Client: How does a binder grip a surface where oily side chains lie among charged and polar ones? My target is a bacterial flavodoxin-like domain-containing protein.

Target: MDYQIAYLDVYGNAGVLADEIQTILAGTELVDLNKQEISDDADVYLLVFEITQAAIPLKIADVLENLEGKTILCCVTCGMALHESKDIIEHSLLPFIPDECDYRGTFFCPGQIPASVMDTVQTALDENPENQRAKTMLEAFQHSMNHPDTDDLRELRRFIQESGI

Starting minibinder, 91 residues: KLQAYIDAFNYLRDVIEEAEEKVTTPEQKRELANAQTALDGFRDAIEGTENIDDPAQRQALKEGLQALGIALYNLFLADPDFTPPKEPRNR

Here is the predicted structure of the unmutated complex.
């Protein structure tokens, strides 16, 4: 099996997962989608990406549509509460996967939000402590702090092992 | 395939209908209205698709689904206790 790991970072969380997958699949090429295009010469594609607004990045949708006939796994970090995002993300992802693909599933875990993003949230809370949007973002930041962590990476390993690639 | 977009639309419509039953504040109602507008835009893209292999028509579908996802994110920020359904109501 020839593998390709393609990742699309926003805050570095996708890179953390991609590095771990590479330790599982030794010798596999990492493709940084912020810098390079995916190639069509692998059998199994692991698409690793970060979702910051509960929507599939258009770059990822474009990549998926070009992977006809391939085996596909997705690995996703999300800063929002994972339960609410996972179902929406799964249903939003499927339209982009060609019918002829062997889609093996999607792994989800939290992904840290940089402190610089939280400065804006803290300013909003200082101006209005009842700002619900800011309160929700603060809770997401606290929940996702230090993720992906060792437990997330262990679950990622289990997901990869159970996928049969 | 256009059917996968229709299936996504049906699920996300059910998410919005579930949220409609629970929103109470002016902020939540505003974000619900934004999500309903994005859902309508996605429906228009689906209904306007005559050839899903046409790049412009496929791009409209992708952009419509993305806009709806962003609208739902903003709705959840305003209503963090909402839990979307795991399955469509009309299954």
């Amino acid at each position: 099996m020839d593998y390709q790991i393609a990742y699309l970072d926003v805050y570095g969380n996708a890179g953390v997962l991609a590095d771990e997958i590479q330790t599982i699949l030794a010798g596999t090429e990492l493709v940084d989608l912020n810098k390079q295009e995916i190639s069509d010469d692998a059998d199994v594609y692991l698409l690793v990406f970060e979702i910051t607004q509960a929507a599939i990045p258009l770059k990822i949708a474009d990549v998926l549509e070009n992977l006809e006939g391939k085996t596909i796994l997705c690995c996703v970090t999300c800063g929002m509460a994972l339960h609410e995002s996972k179902d929406i993300i799964e249903h939003s992802l499927l339209p982009f996967i060609p019918d002829e693909c062997d889609y093996r599933g999607t792994f989800f875990c939290p992904g840290q939000i940089p402190a610089s993003v939280m400065d804006t949230v803290q300013t909003a809370l200082d101006e209005n402590p009842e700002n619900q949007r800011a309160k929700t973002m603060l809770e997401a930041f606290q929940h996702s702090m230090n993720h992906p962590d060792t437990d997330d990476l262990r679950e990622l390993r289990r997901f990869i092992q159970e996928s049969g690639i | 395939k256009l059917q996968a977009y229709i299936d996504a639309f049906n699920y996300l419509r059910d998410v919005i209908e579930e949220a409609e039953e629970k929103v109470t504040t002016p902020e939540q109602k505003r974000e619900l209205a934004n999500a309903q507008t994005a859902l309508d835009g996605f429906r228009d893209a689906i209904e306007g698709t005559e050839n899903i292999d046409d790049p412009a028509q496929r791009q409209a579908l992708k952009e419509g689904l993305q806009a709806l996802g962003i609208a739902l994110y903003n709705l959840f920020l305003a209503d963090p206790d909402f839990t979307p359904p795991k399955e469509p109501r009309n299954r």

Consultant: In general, it must cover nonpolar surface without stranding polar groups away from water. This one docks mainly through helices 1 and 3. All structures and outcomes here are computed, with nothing measured in a lab. Each design is compared with the parent sequence, meaning the best so far.

Client: Is weaker binding predicted from changing the binder's tyrosine 11 to histidine?

Consultant: Yes, weaker binding is predicted. On helix 1, Tyr11 rests against the target's Asp87, Ile88 and His91. Histidine hydrogen-bonds to Asp87 but loses Ile88, and the binder shifts. The new bond apparently cannot replace that nonpolar contact.

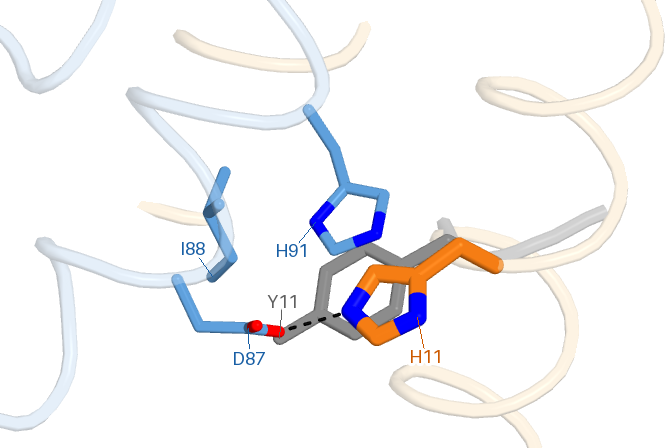
Tyrosine 11 to histidine, with the old side chain gray, the new one orange, and target Asp87, Ile88 and His91 blue. The close-ups each come from a single predicted structure, whose polar contacts are dashed; the text follows the consensus of the predictions, so the two can differ.

Client: Is predicted binding worse or better with asparagine 74 to aspartate?

Consultant: Neither. On helix 3, a hydrogen bond to target Arg133 becomes a salt bridge. The neutral amide seems to serve that arginine about as well as a negative charge does.

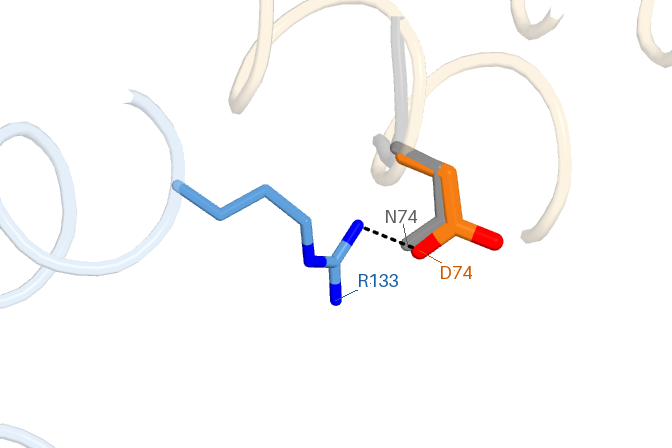
Asparagine 74 to aspartate, beside target Arg133.

Client: How does tyrosine 11 to phenylalanine alter the interaction?

Consultant: Its predicted strength stays about the same. The binder shifts, but the ring still meets target Asp87, Ile88 and His91, suggesting that the hydroxyl is dispensable.

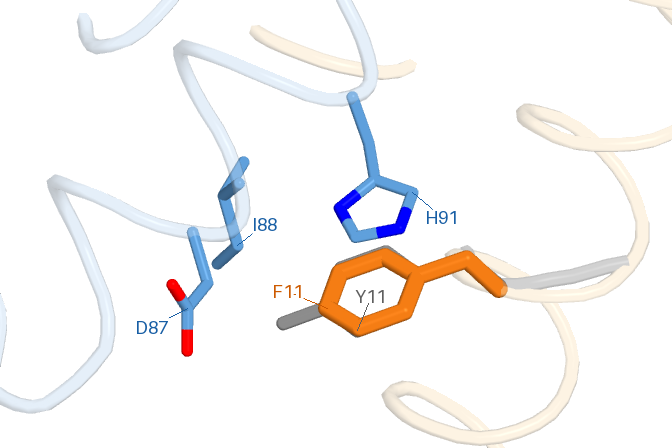
Tyrosine 11 to phenylalanine, with target Asp87, Ile88 and His91.

Client: Does leucine 65 to methionine leave predicted binding increased, decreased or unchanged?

Consultant: Essentially unchanged, as modelled. This helix 3 leucine lies against target Ser92 and Phe96. Methionine keeps both and also reaches Pro95, so either hydrophobic chain appears adequate.

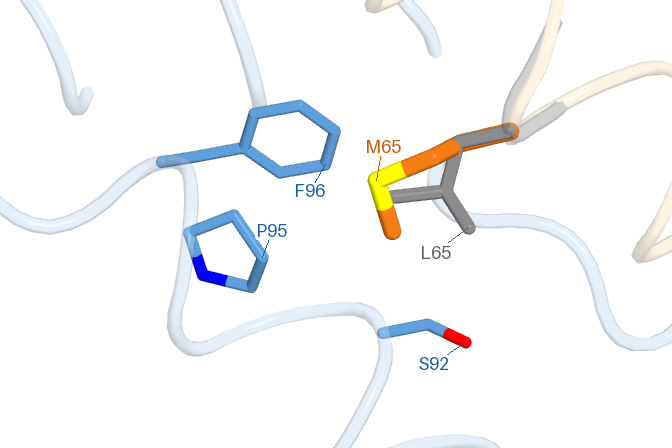
Leucine 65 to methionine, with target Ser92, Pro95 and Phe96.

Client: Any expected binding benefit from glycine 69 to serine?

Consultant: No predicted benefit, and no harm. Gly69 on helix 3 only grazes the target loop from Gln53 to Ala55. Serine settles against Ala55, so there seems to be room for a side chain.

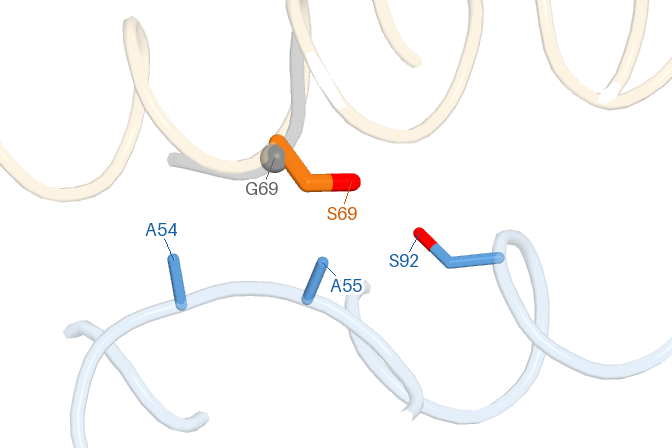
Glycine 69 to serine, near target Ala54, Ala55 and Ser92.

Client: Is weaker binding expected with proline 84 to methionine?

Consultant: No, comparable binding is predicted. This binder loop residue leaves target Glu84 for Ala81, Glu139, Ala140 and His143. The binder repositions, and its Pro80 loses target Gln132 and Thr136, so gains and losses may cancel.

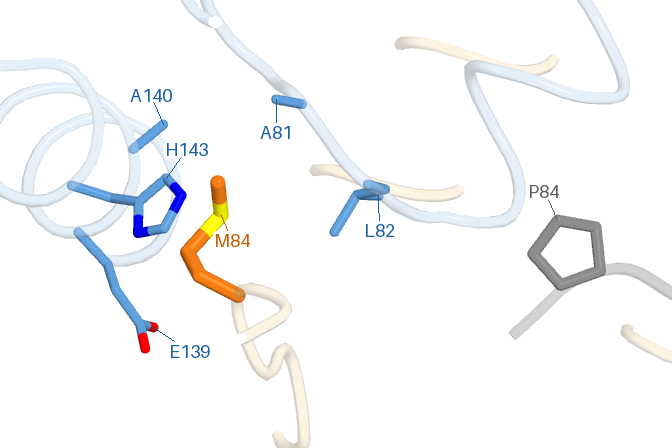
Proline 84 to methionine, with the old binder overlaid on the new pose near target Ala81, Leu82, Glu139, Ala140 and His143.

Client: Is modelled binding worse or better with alanine 8 to aspartate?

Consultant: Worse, by prediction. Ala8 on helix 1 lightly brushes target His91 and Pro95. Aspartate gains a hydrogen bond to target Ser92, but drawing a charge out of water near the nonpolar proline probably costs more than that bond repays.

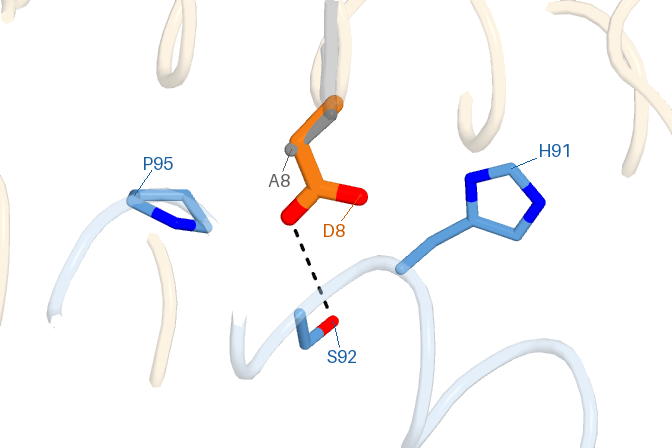
Alanine 8 to aspartate, with target His91, Ser92 and Pro95.

Client: What does glycine 69 to glutamate do to the interaction?

Consultant: It leaves computed binding much as it is. Where glycine hardly reaches the target, glutamate contacts Ala55 and hydrogen-bonds to Ser92. As with serine, added contact brings no evident advantage.

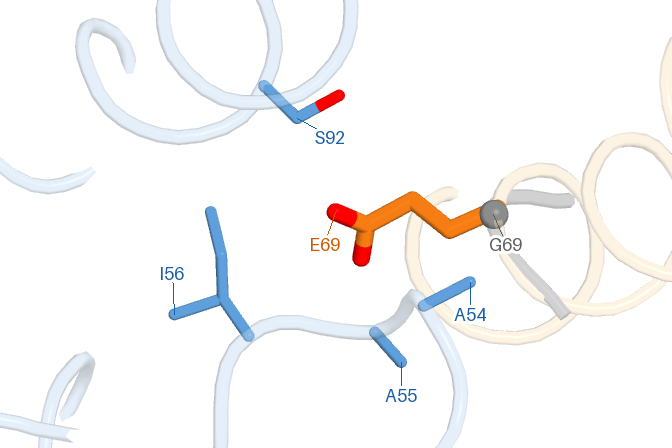
Glycine 69 to glutamate, near target Ala54, Ala55, Ile56 and Ser92.

Client: How would you classify the effect of leucine 72 to alanine?

Consultant: Predicted binding decreases. Leu72 on helix 3 only skims target Ile88, and alanine makes no lasting target contact. So small a loss hardly explains the result, though leucine may also brace the binder's own helices.

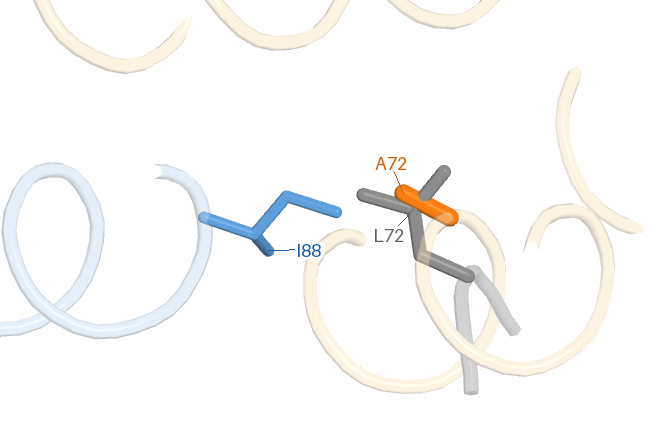
Leucine 72 to alanine, beside target Ile88.

Client: Any benefit from alanine 8 to valine?

Consultant: Yes, a predicted benefit. Valine sits against target His91 and Pro95, which alanine scarcely reaches, and plausibly fills the gap without aspartate's charge. Elsewhere, binder Tyr73 gains a hydrogen bond to the backbone of target Thr52. The parent sequence now carries Val8.

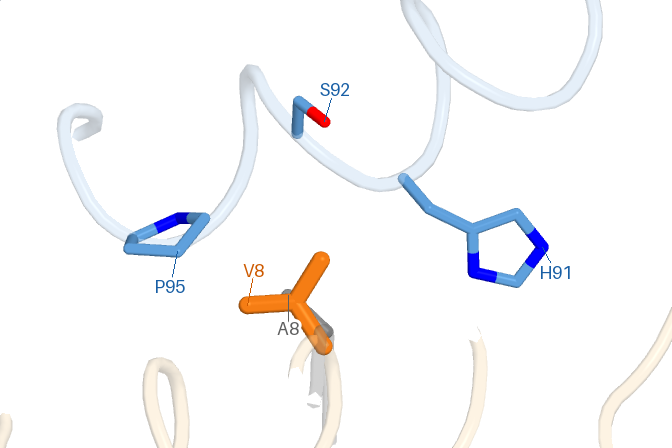
Alanine 8 to valine, with target His91, Ser92 and Pro95.

Client: Is the tyrosine 11 to asparagine design predicted to bind less well than this parent sequence?

Consultant: Yes, far weaker binding is expected. Tyrosine covers target Ile88 and His91, whereas asparagine just brushes His91. The binder shifts, and its Val15 also loses Ile88. A short polar side chain seems unable to cover this patch.

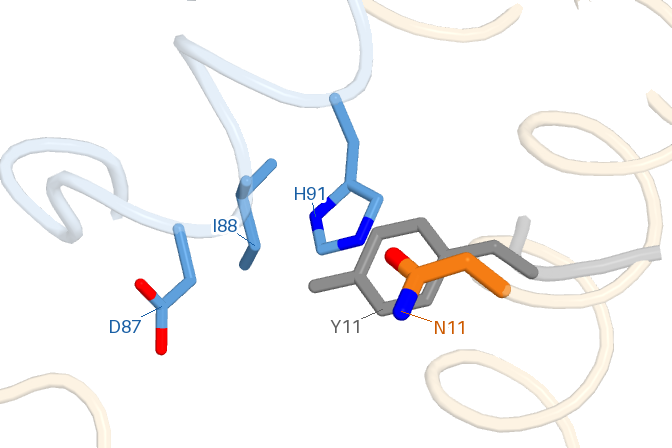
Tyrosine 11 to asparagine, with target Asp87, Ile88 and His91.

Client: Worse or better with tyrosine 11 to arginine?

Consultant: Far worse, in the prediction. Arginine forms a salt bridge with target Asp87 and keeps His91, but the binder moves, and its positions 11 and 15 both lose target Ile88. Charge pairing looks a poor exchange for covering that isoleucine.

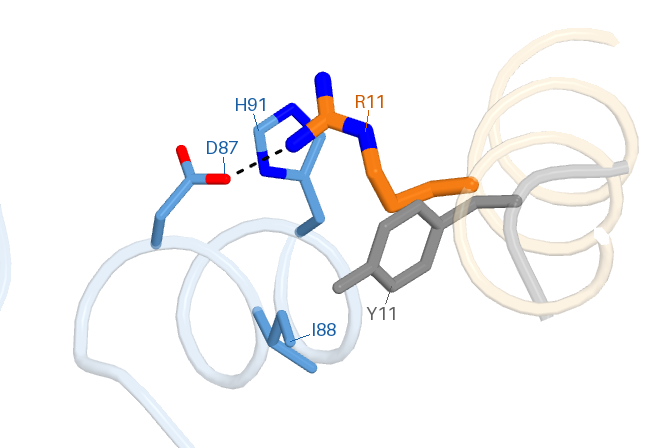
Tyrosine 11 to arginine, with target Asp87, Ile88 and His91.

Client: How does the isoleucine 70 to valine substitution alter the interaction?

Consultant: Modelled binding is about the same. On helix 3, isoleucine has only glancing contact with target Gln53 and Ala55, while valine rests on Gln53. The extra carbon appears unimportant.

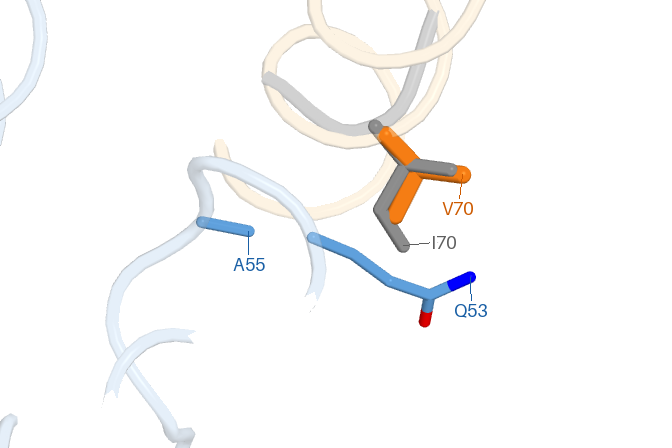
Isoleucine 70 to valine, near target Gln53 and Ala55.

Client: Increased, decreased or unchanged with glutamate 63 to arginine?

Consultant: Predicted binding is essentially unchanged. Either side chain at this helix 3 position scarcely meets target Leu58, probably leaving the reversed charge in solvent.

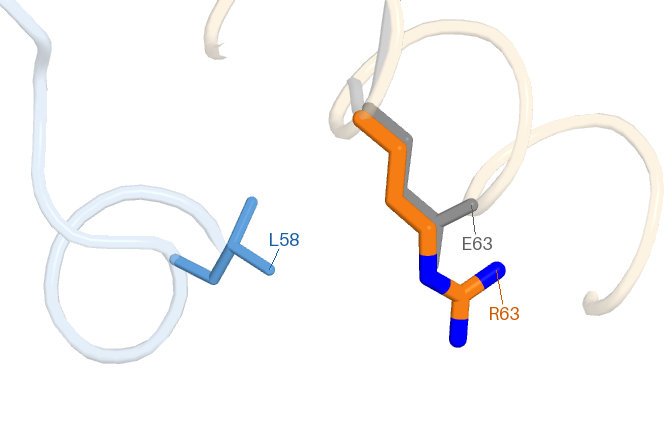
Glutamate 63 to arginine, beside target Leu58.

Client: Any benefit from tyrosine 73 to histidine?

Consultant: Yes, better binding is predicted, and the substitution is kept. On helix 3, histidine preserves the hydrogen bond to the target's Thr52 backbone and the contacts with Gln53, Ala54 and Met80, while giving up packing against Thr52. Binder Phe76 gains target Ala81, and binder Pro84 gains target Ile88. The smaller ring may help its neighbours settle, though the contacts don't establish why it does better.

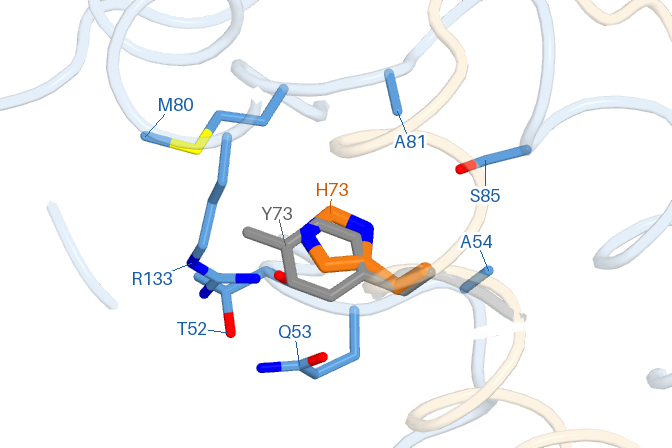
Tyrosine 73 to histidine, with target residues including Thr52, Gln53, Ala54 and Met80.

Client: Which design is best overall?

Consultant: The one combining alanine 8 to valine with tyrosine 73 to histidine. It is predicted to bind better than the start, and its interface is modelled with confidence.

Final sequence: KLQAYIDVFNYLRDVIEEAEEKVTTPEQKRELANAQTALDGFRDAIEGTENIDDPAQRQALKEGLQALGIALHNLFLADPDFTPPKEPRNR

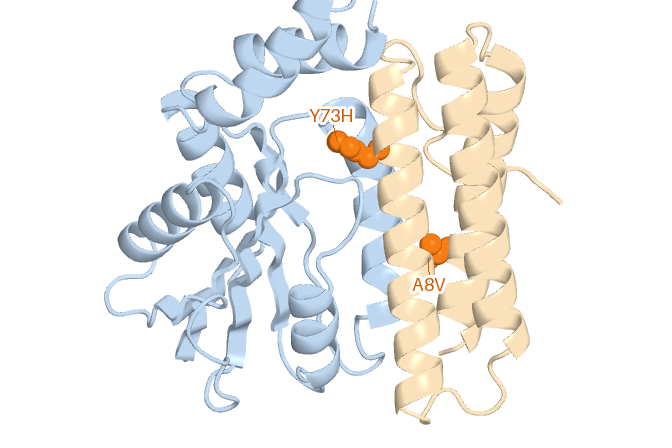
The final complex, with the target pale blue, the binder pale orange, and binder Val8 and His73 as orange spheres.

Client: So what does this target want from a binder?

Consultant: The predictions favor nonpolar cover for the target's Ile88, Pro95 and Phe96. On helix 1, that means tyrosine or phenylalanine at 11 and a compact hydrophobe such as valine at 8, alongside Tyr5, Leu12 and Val15. On helix 3, they favor leucine or methionine at 65, leucine over alanine at 72, and histidine over tyrosine at 73. Either asparagine or aspartate at 74 can partner target Arg133.

Binder Lys62 pairs with target Asp62 and Glu65, while binder Phe76 and Leu77 add hydrophobic contact, though these, like positions 5, 12 and 15, are untested by substitution. Binder positions 63, 69, 70 and 84 accept the changes tried without gain. The predictions argue against aspartate at 8, alanine at 72, and trading the ring at 11 for a polar or charged group, even one that makes a new hydrogen bond or salt bridge.